# Designing a nanobody against a bacterial group 1 truncated hemoglobin

The starting design is a 112-residue nanobody that sits against a helical face of its target, a bacterial group 1 truncated hemoglobin. Every structure and outcome here is a computer prediction, with no laboratory measurement behind it.

Target sequence: MGSAKRAEYEEMGGQVILEHISKVFYDKIYEDPWLKQYFVNVPQEHIERQQVMFMQAALGGENLYCGQTPPAAHKHMYITDDLYRARQVLLDEAFVECNASQNLIEKWLRIDDAFFNRIVKASPQDCQVRYKSDTILDFPRPLH

Starting nanobody: EVQLVESGGGLVQAGGSLRLSCVASGIDVSNSHLAWYRQPPGNERDWVATIGLVTKWYADSVKGRFTVSRDNAKNTLYLQMNSLEPEDTATYYCWDERRDIWGQGTLVTVSS

Here is the predicted structure of the unmutated complex.
Amino acid sequence: MGSAKRAEYEEMGGQVILEHISKVFYDKIYEDPWLKQYFVNVPQEHIERQQVMFMQAALGGENLYCGQTPPAAHKHMYITDDLYRARQVLLDEAFVECNASQNLIEKWLRIDDAFFNRIVKASPQDCQVRYKSDTILDFPRPLH
Amino acid sequence: EVQLVESGGGLVQAGGSLRLSCVASGIDVSNSHLAWYRQPPGNERDWVATIGLVTKWYADSVKGRFTVSRDNAKNTLYLQMNSLEPEDTATYYCWDERRDIWGQGTLVTVSS
């Protein structure tokens, strides 16, 4: 079971493809007028490393992830259905640009789906600060 | 100019099936991010499904029952709806996410 999952992970491209997808994906997020506002003062390389470590642990690679669960890490963010779907567009483009395999795409989306239903919120009042001096992040979609 | 035109709505019995179409003009469906939304009577518009370039994603309430697809030759987006329930009653819209363009909608009524 574990060795088969590890072999499948390596066949999908292993850590190298996860790093490539994460870089392309976060390059797009950090330039998006709406999504970038949620990452002010978050170094892009840091979030990329967190994404790679989380995904490789979930997909059968090295289990080195020590961060929070996705719902816990996002509890201070007012993430609506619309914001989440804006993110999904950028991830789809990153998969195309990196020539991600169909198997990797399907597994990545299953992982996203398991967490983002717990991350999306109906109102800002459903958000929680992570610590006493923290703020709730809530940015309207920029006008064009 | 981009236009999206939905069709295929109507009255259907619970447990039945229906296929909605969204014919696009001014864009290439094969190279677009498109979504289905629905607005139940007296309620806000809810997301149903999205089809991207290489991905598909569904709301929990429709997983396993609805399938989004496209026919590139007809430049058309489809929503196949199976095992319909009265709570699926709504006006269904297709949406071009990048251009923020909506169709006019097609009404689906599911009776018990």

Numbering runs sequentially along each chain, without an antibody scheme. The binder's CDR2 loop hydrogen-bonds to target Asp92 through the backbone of Leu53, Val54 and Thr55, and His33 of CDR1 bonds to the same aspartate. In the framework, Tyr37 and Trp47 meet target Arg85, while Asp60 and Lys63 reach target Asn117 and Asp113. Each candidate makes substitutions in the baseline, the best binder design so far.

1. Consider Gly52Ser, at a CDR2 glycine that only grazes target Asp92. Does it raise, lower or preserve binding? It preserves predicted binding, roughly, and the baseline stays. Serine rests against Asp92, while binder His33 shifts its hydrogen bond to target Glu93. Such gains and losses may cancel.

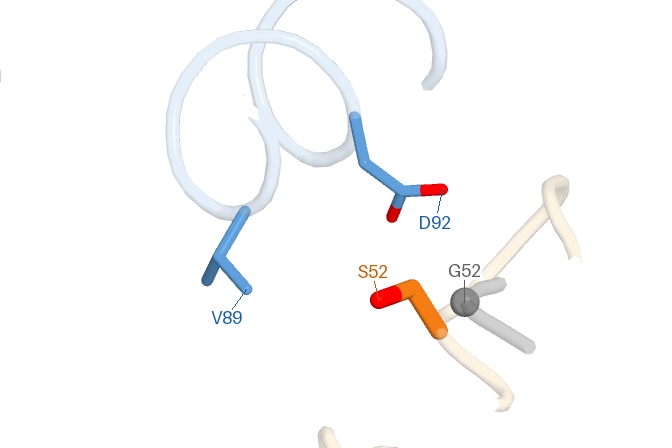
Gly52Ser beside target Val89 and Asp92, with the old side chain gray, the new one orange and target residues blue. Each close-up shows one of several predicted models, with close polar atoms joined by dashes; the description keeps to bonds found in a majority of the models.

2. Does the nanobody bind better with Gly52Arg and Leu53Met, which replace that glycine and a leucine lying against target Asp92 and Val96? No, it is predicted to bind far worse. No reliable pose emerges. Arginine may crowd the loop, but its effect cannot be separated from methionine's.

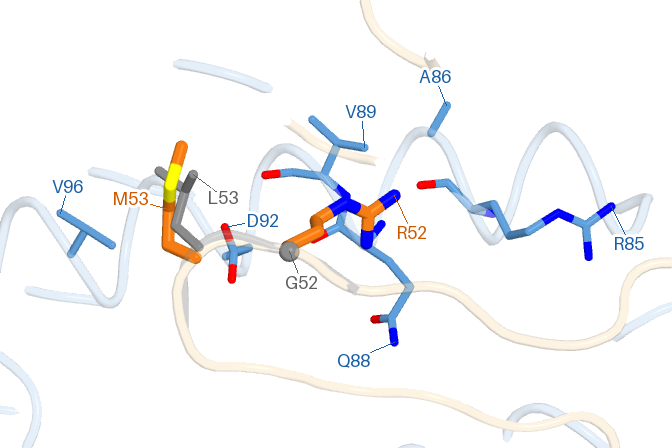
Gly52Arg and Leu53Met, overlaid on the baseline's pose near target Val89, Asp92 and Val96.

3. Would Thr55Tyr and Trp57His in CDR2 strengthen the grip? The threonine bonds to target Asp92 and touches Phe95 and Leu109, while the tryptophan brushes Gln88. No, the modelled grip weakens. Tyrosine touches Asp92 and Leu109 without the threonine's hydrogen bonds, histidine only skims target Asp113, and binder Lys63 loses its salt bridge there. The bulky tyrosine may displace the loop.

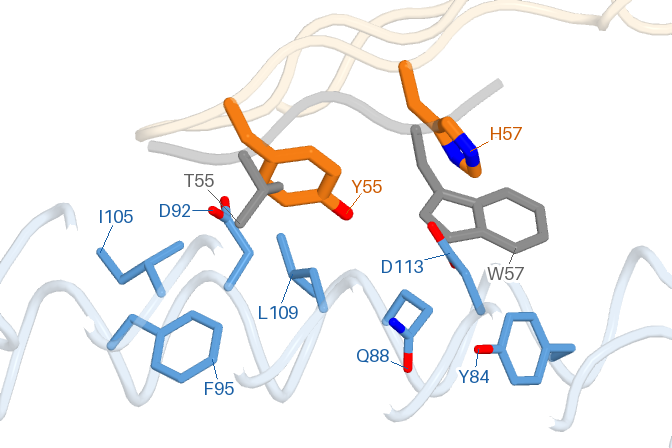
Thr55Tyr and Trp57His among target Gln88, Asp92, Phe95, Leu109 and Asp113.

4. Consider His33Phe with Trp57Tyr. The histidine lies against target Val89 and Glu93 and bonds to Asp92, and the tryptophan just reaches Gln88. Does binding rise, fall or hold? It falls in the prediction. Tyrosine gains a hydrogen bond to Gln88, but phenylalanine cannot offer one to Asp92, a loss that may outweigh the gain.

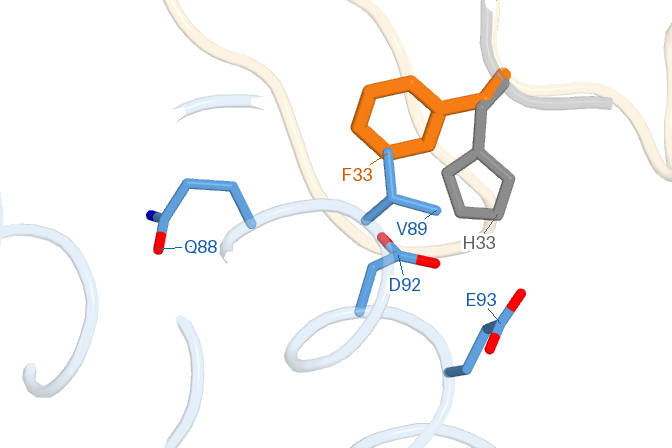
His33Phe beside target Val89, Asp92 and Glu93.

5. Does the nanobody bind better with Leu53Ile, at the CDR2 position touching target Asp92 and Val96? Yes, predicted binding improves, and this becomes the baseline. Isoleucine keeps the backbone bond to Asp92 and the packing against Val96. Branching nearer the backbone might steady the loop, though the contacts alone do not explain the gain.

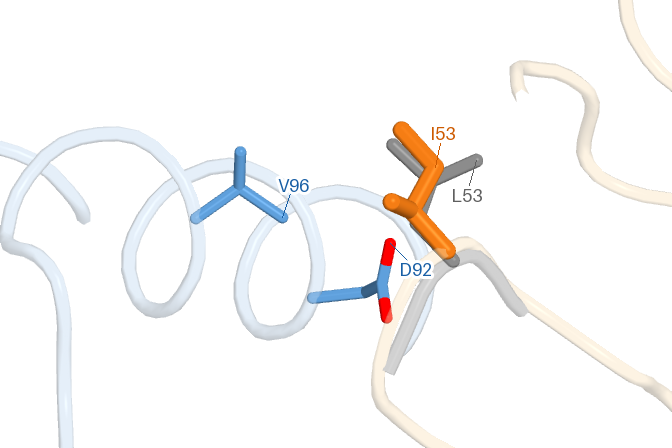
Leu53Ile beside target Asp92 and Val96.

6. Would Thr55Ala and Glu97Val tighten the hold? The threonine contacts target Asp92, Phe95 and Leu109, while the CDR3 glutamate scarcely meets Ala86, Val89 and Arg141. Yes, computed binding strengthens, and both substitutions carry forward. Alanine keeps the backbone bond to Asp92, and valine settles against target Arg85 and Val89, plausibly suiting their hydrocarbon portions. Binder Tyr37 switches its hydrogen bond from target Arg85 to Asp81, and binder Thr50 gains one to target Gln88. Neither substitution can take sole credit.

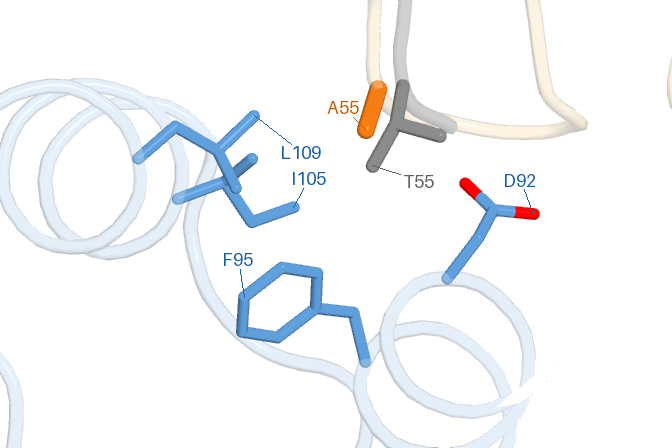
Thr55Ala near target Asp92, Phe95, Ile105 and Leu109.

7. Consider Trp57His with Val97Asn. The tryptophan now rests on target Gln88 and Leu109, and the valine on Arg85 and Val89. Is binding raised, lowered or preserved? Predicted binding is lowered sharply, and the nanobody's placement becomes uncertain. Both replacements are more polar, so either could spoil hydrophobic packing.

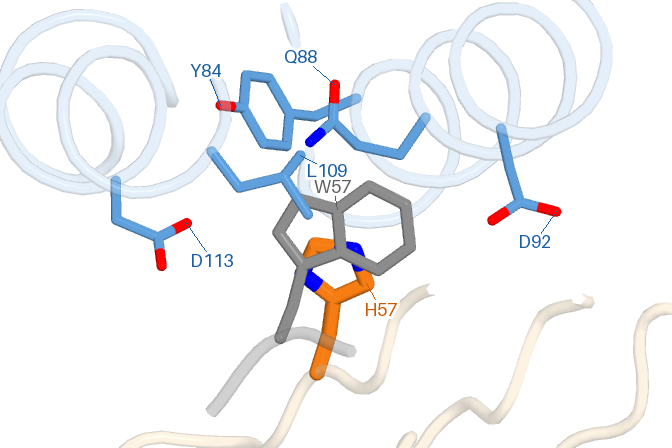
Trp57His near target Tyr84, Gln88, Leu109 and Asp113.

8. Is binding better with Ala55His and Trp57Tyr, where alanine offers its backbone to target Asp92 and tryptophan covers Gln88 and Leu109? No, it is computed to be much worse. Tyrosine keeps the tryptophan's partners, but histidine leans on Leu109 and loses the Asp92 bond. Binder Thr50 also loses its bond to Gln88. As in candidate 3, a ring at position 55 may push the backbone away.

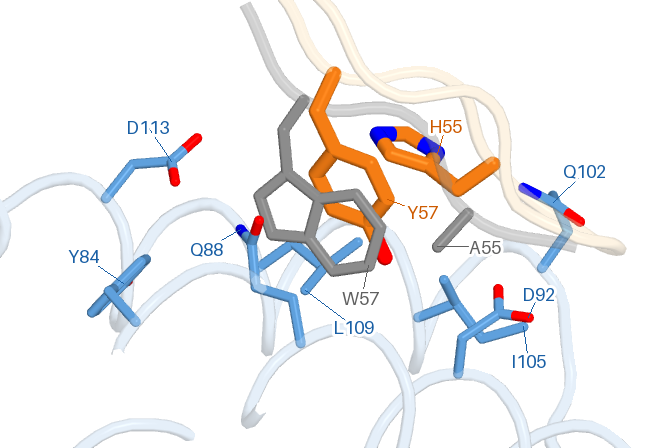
Ala55His and Trp57Tyr among target Gln88, Asp92, Ile105 and Leu109.

9. Would Gly52Ser strengthen the present baseline's grip, with the glycine still just grazing target Asp92? No, the predicted grip weakens greatly, leaving no dependable pose. The starting design tolerates this same substitution, so the intervening changes may leave the loop less room to adjust.

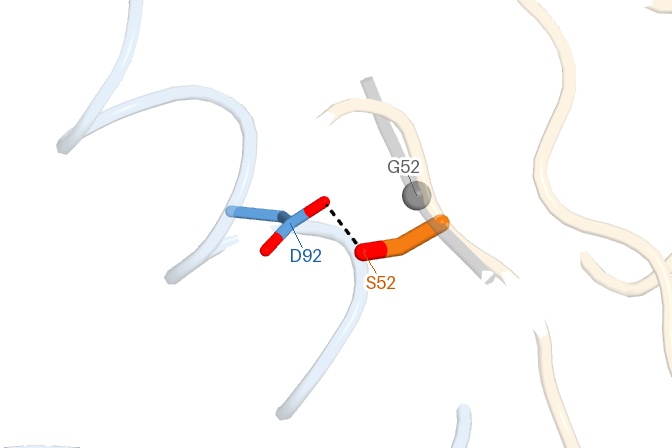
Gly52Ser beside target Asp92.

10. Consider Val97Met and Arg98Ser in CDR3, where valine touches target Arg85 and Val89 and arginine forms a salt bridge with target Glu93. Do they raise, lower or preserve binding? They raise predicted binding, and both join the baseline. Methionine meets the same residues as valine, while serine makes no lasting contact. The longer, flexible methionine may fit that patch better, though neither change is tested alone.

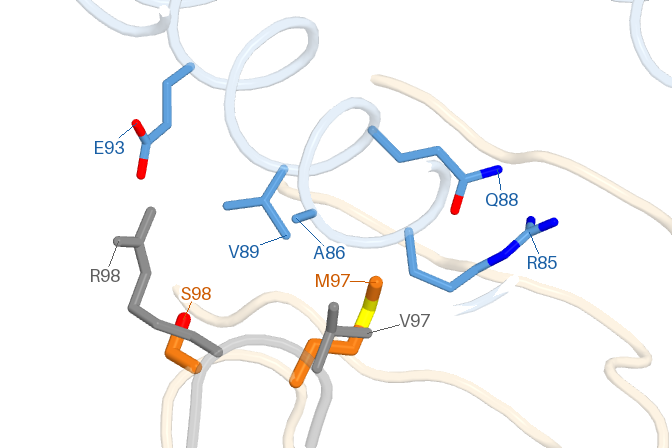
Val97Met and Arg98Ser near target Arg85, Val89 and Glu93.

11. Does the nanobody bind better with Thr50Ala, at a CDR2 threonine that touches and hydrogen-bonds to target Gln88? No, it is expected to bind worse. Alanine has no persistent target contact. Binder Tyr37 and Val54 pick up some packing, but apparently too little to replace the threonine's hold on the glutamine.

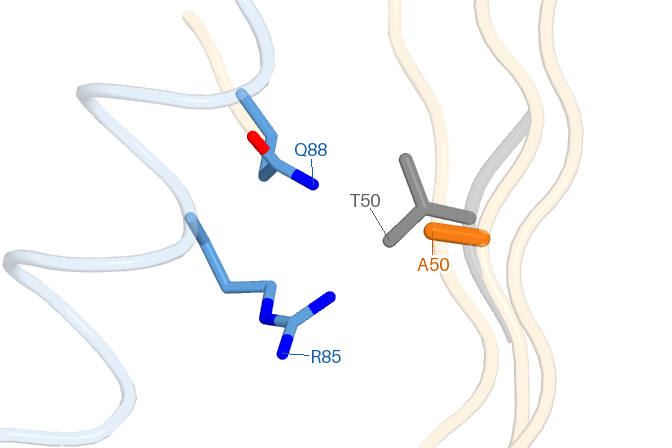
Thr50Ala beside target Arg85 and Gln88.

12. Would Ile53Leu and Val54Gln strengthen the grip? Both existing residues bond to target Asp92 through their backbone and touch Val96, and the valine also reaches Gln102 and Ile105. No, modelled binding is far weaker, with no trustworthy pose. Leucine undoes an earlier gain, and polar glutamine probably suits this hydrophobic patch poorly.

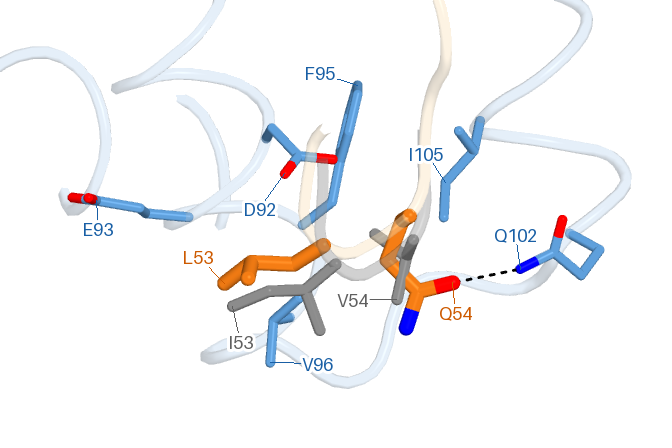
Ile53Leu and Val54Gln near target Asp92, Val96, Gln102 and Ile105.

13. Consider His33Ala with Trp57Ser, replacing the ring against target Val89, Asp92 and Glu93 and the ring against Gln88 and Leu109. Does binding rise, fall or hold? Predicted binding falls steeply, and the nanobody cannot be placed with confidence. Such short side chains probably leave both surfaces uncovered.

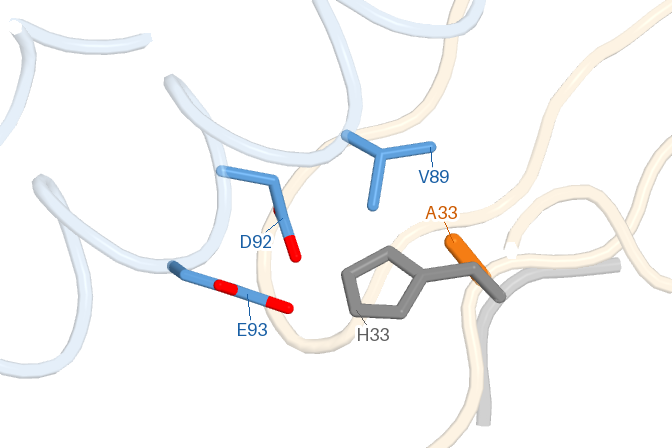
His33Ala beside target Val89, Asp92 and Glu93.

14. Is binding better with His33Ile alone, at the histidine that bonds to target Asp92 beside Val89 and Glu93? No, it is predicted to be far worse, and the pose is unresolved. Like phenylalanine and alanine, isoleucine has no side-chain hydrogen bond donor, which suggests that histidine's polar ring matters here.

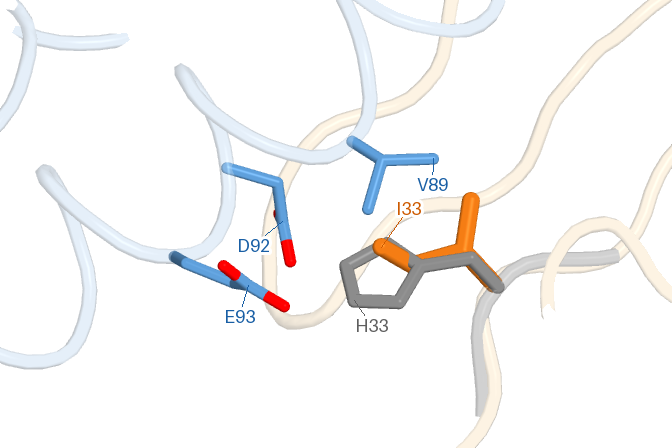
His33Ile, overlaid on the baseline's pose beside target Val89, Asp92 and Glu93.

15. Would Trp57Pro, at the tryptophan spanning target Gln88 and Leu109, tighten the hold? No, the computed hold is much weaker. Proline only brushes Leu109, and binder Val54 and Asp60 lose their hydrogen bonds to target Gln102 and Asn117, respectively. Besides removing a broad ring, proline may distort the backbone.

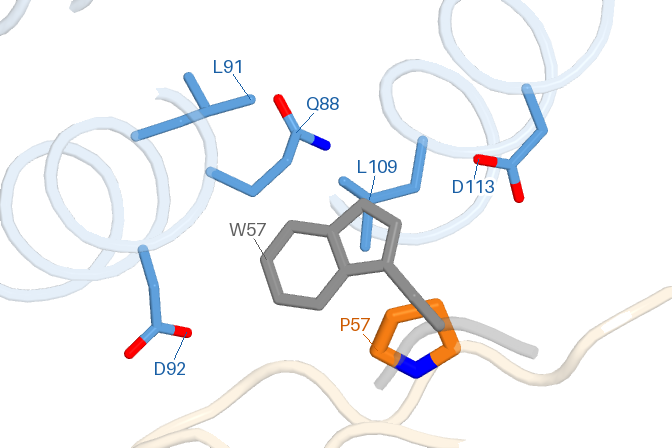
Trp57Pro near target Gln88, Leu91 and Leu109.

16. Does the nanobody bind better with Trp57Tyr alone, exchanging the ring on target Gln88 and Leu109 for another aromatic? No, predicted binding is far worse. There is no reliable pose whose contacts could explain this, but tryptophan's larger indole may cover the surface in a way tyrosine cannot.

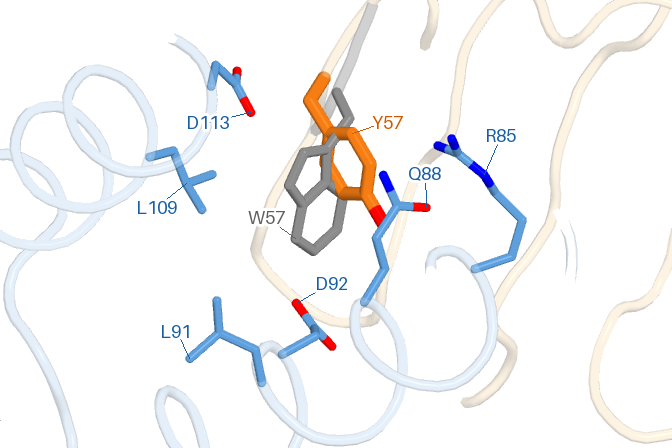
Trp57Tyr, overlaid on the baseline's pose near target Gln88, Leu91 and Leu109.

The best design overall is candidate 10, which differs from the start by Leu53Ile, Thr55Ala, Glu97Met and Arg98Ser. It is predicted to bind far better than the starting nanobody, and its interface is modelled with confidence.

Final nanobody: EVQLVESGGGLVQAGGSLRLSCVASGIDVSNSHLAWYRQPPGNERDWVATIGIVAKWYADSVKGRFTVSRDNAKNTLYLQMNSLEPEDTATYYCWDMSRDIWGQGTLVTVSS

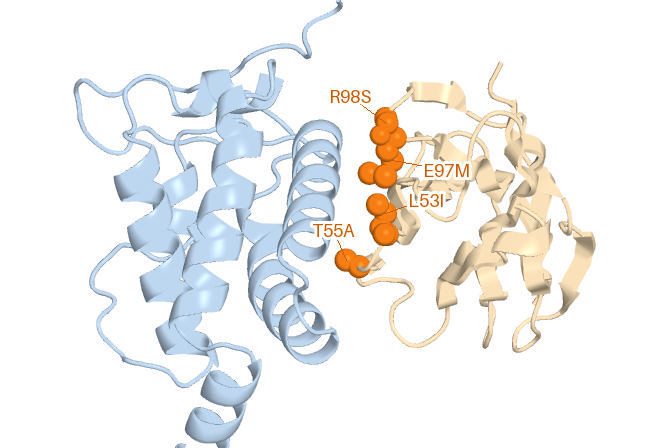
The final complex, with the target pale blue, the binder pale orange and side chains that differ from the start as orange spheres.

The predictions favor a binder organized around target Asp92, which takes hydrogen bonds from binder His33 and the backbone of positions 53 to 55. In that loop they favor glycine at 52, isoleucine at 53 against target Val96, valine at 54 against target Val96 and Ile105, and a small residue at 55. Binder Thr50 supplies a polar partner for target Gln88, and binder Trp57 a broad ring over target Gln88 and Leu109. A hydrophobic residue at 97 appears to suit target Arg85 and Val89, although the evidence at 54, 55 and 97 comes only from paired substitutions.

The predictions disfavor nonpolar replacements for His33, alanine at 50, rings at 55 and every tested replacement for Trp57. They also caution against assuming that a substitution tolerated in one design, such as serine at 52, stays harmless once its neighbors change.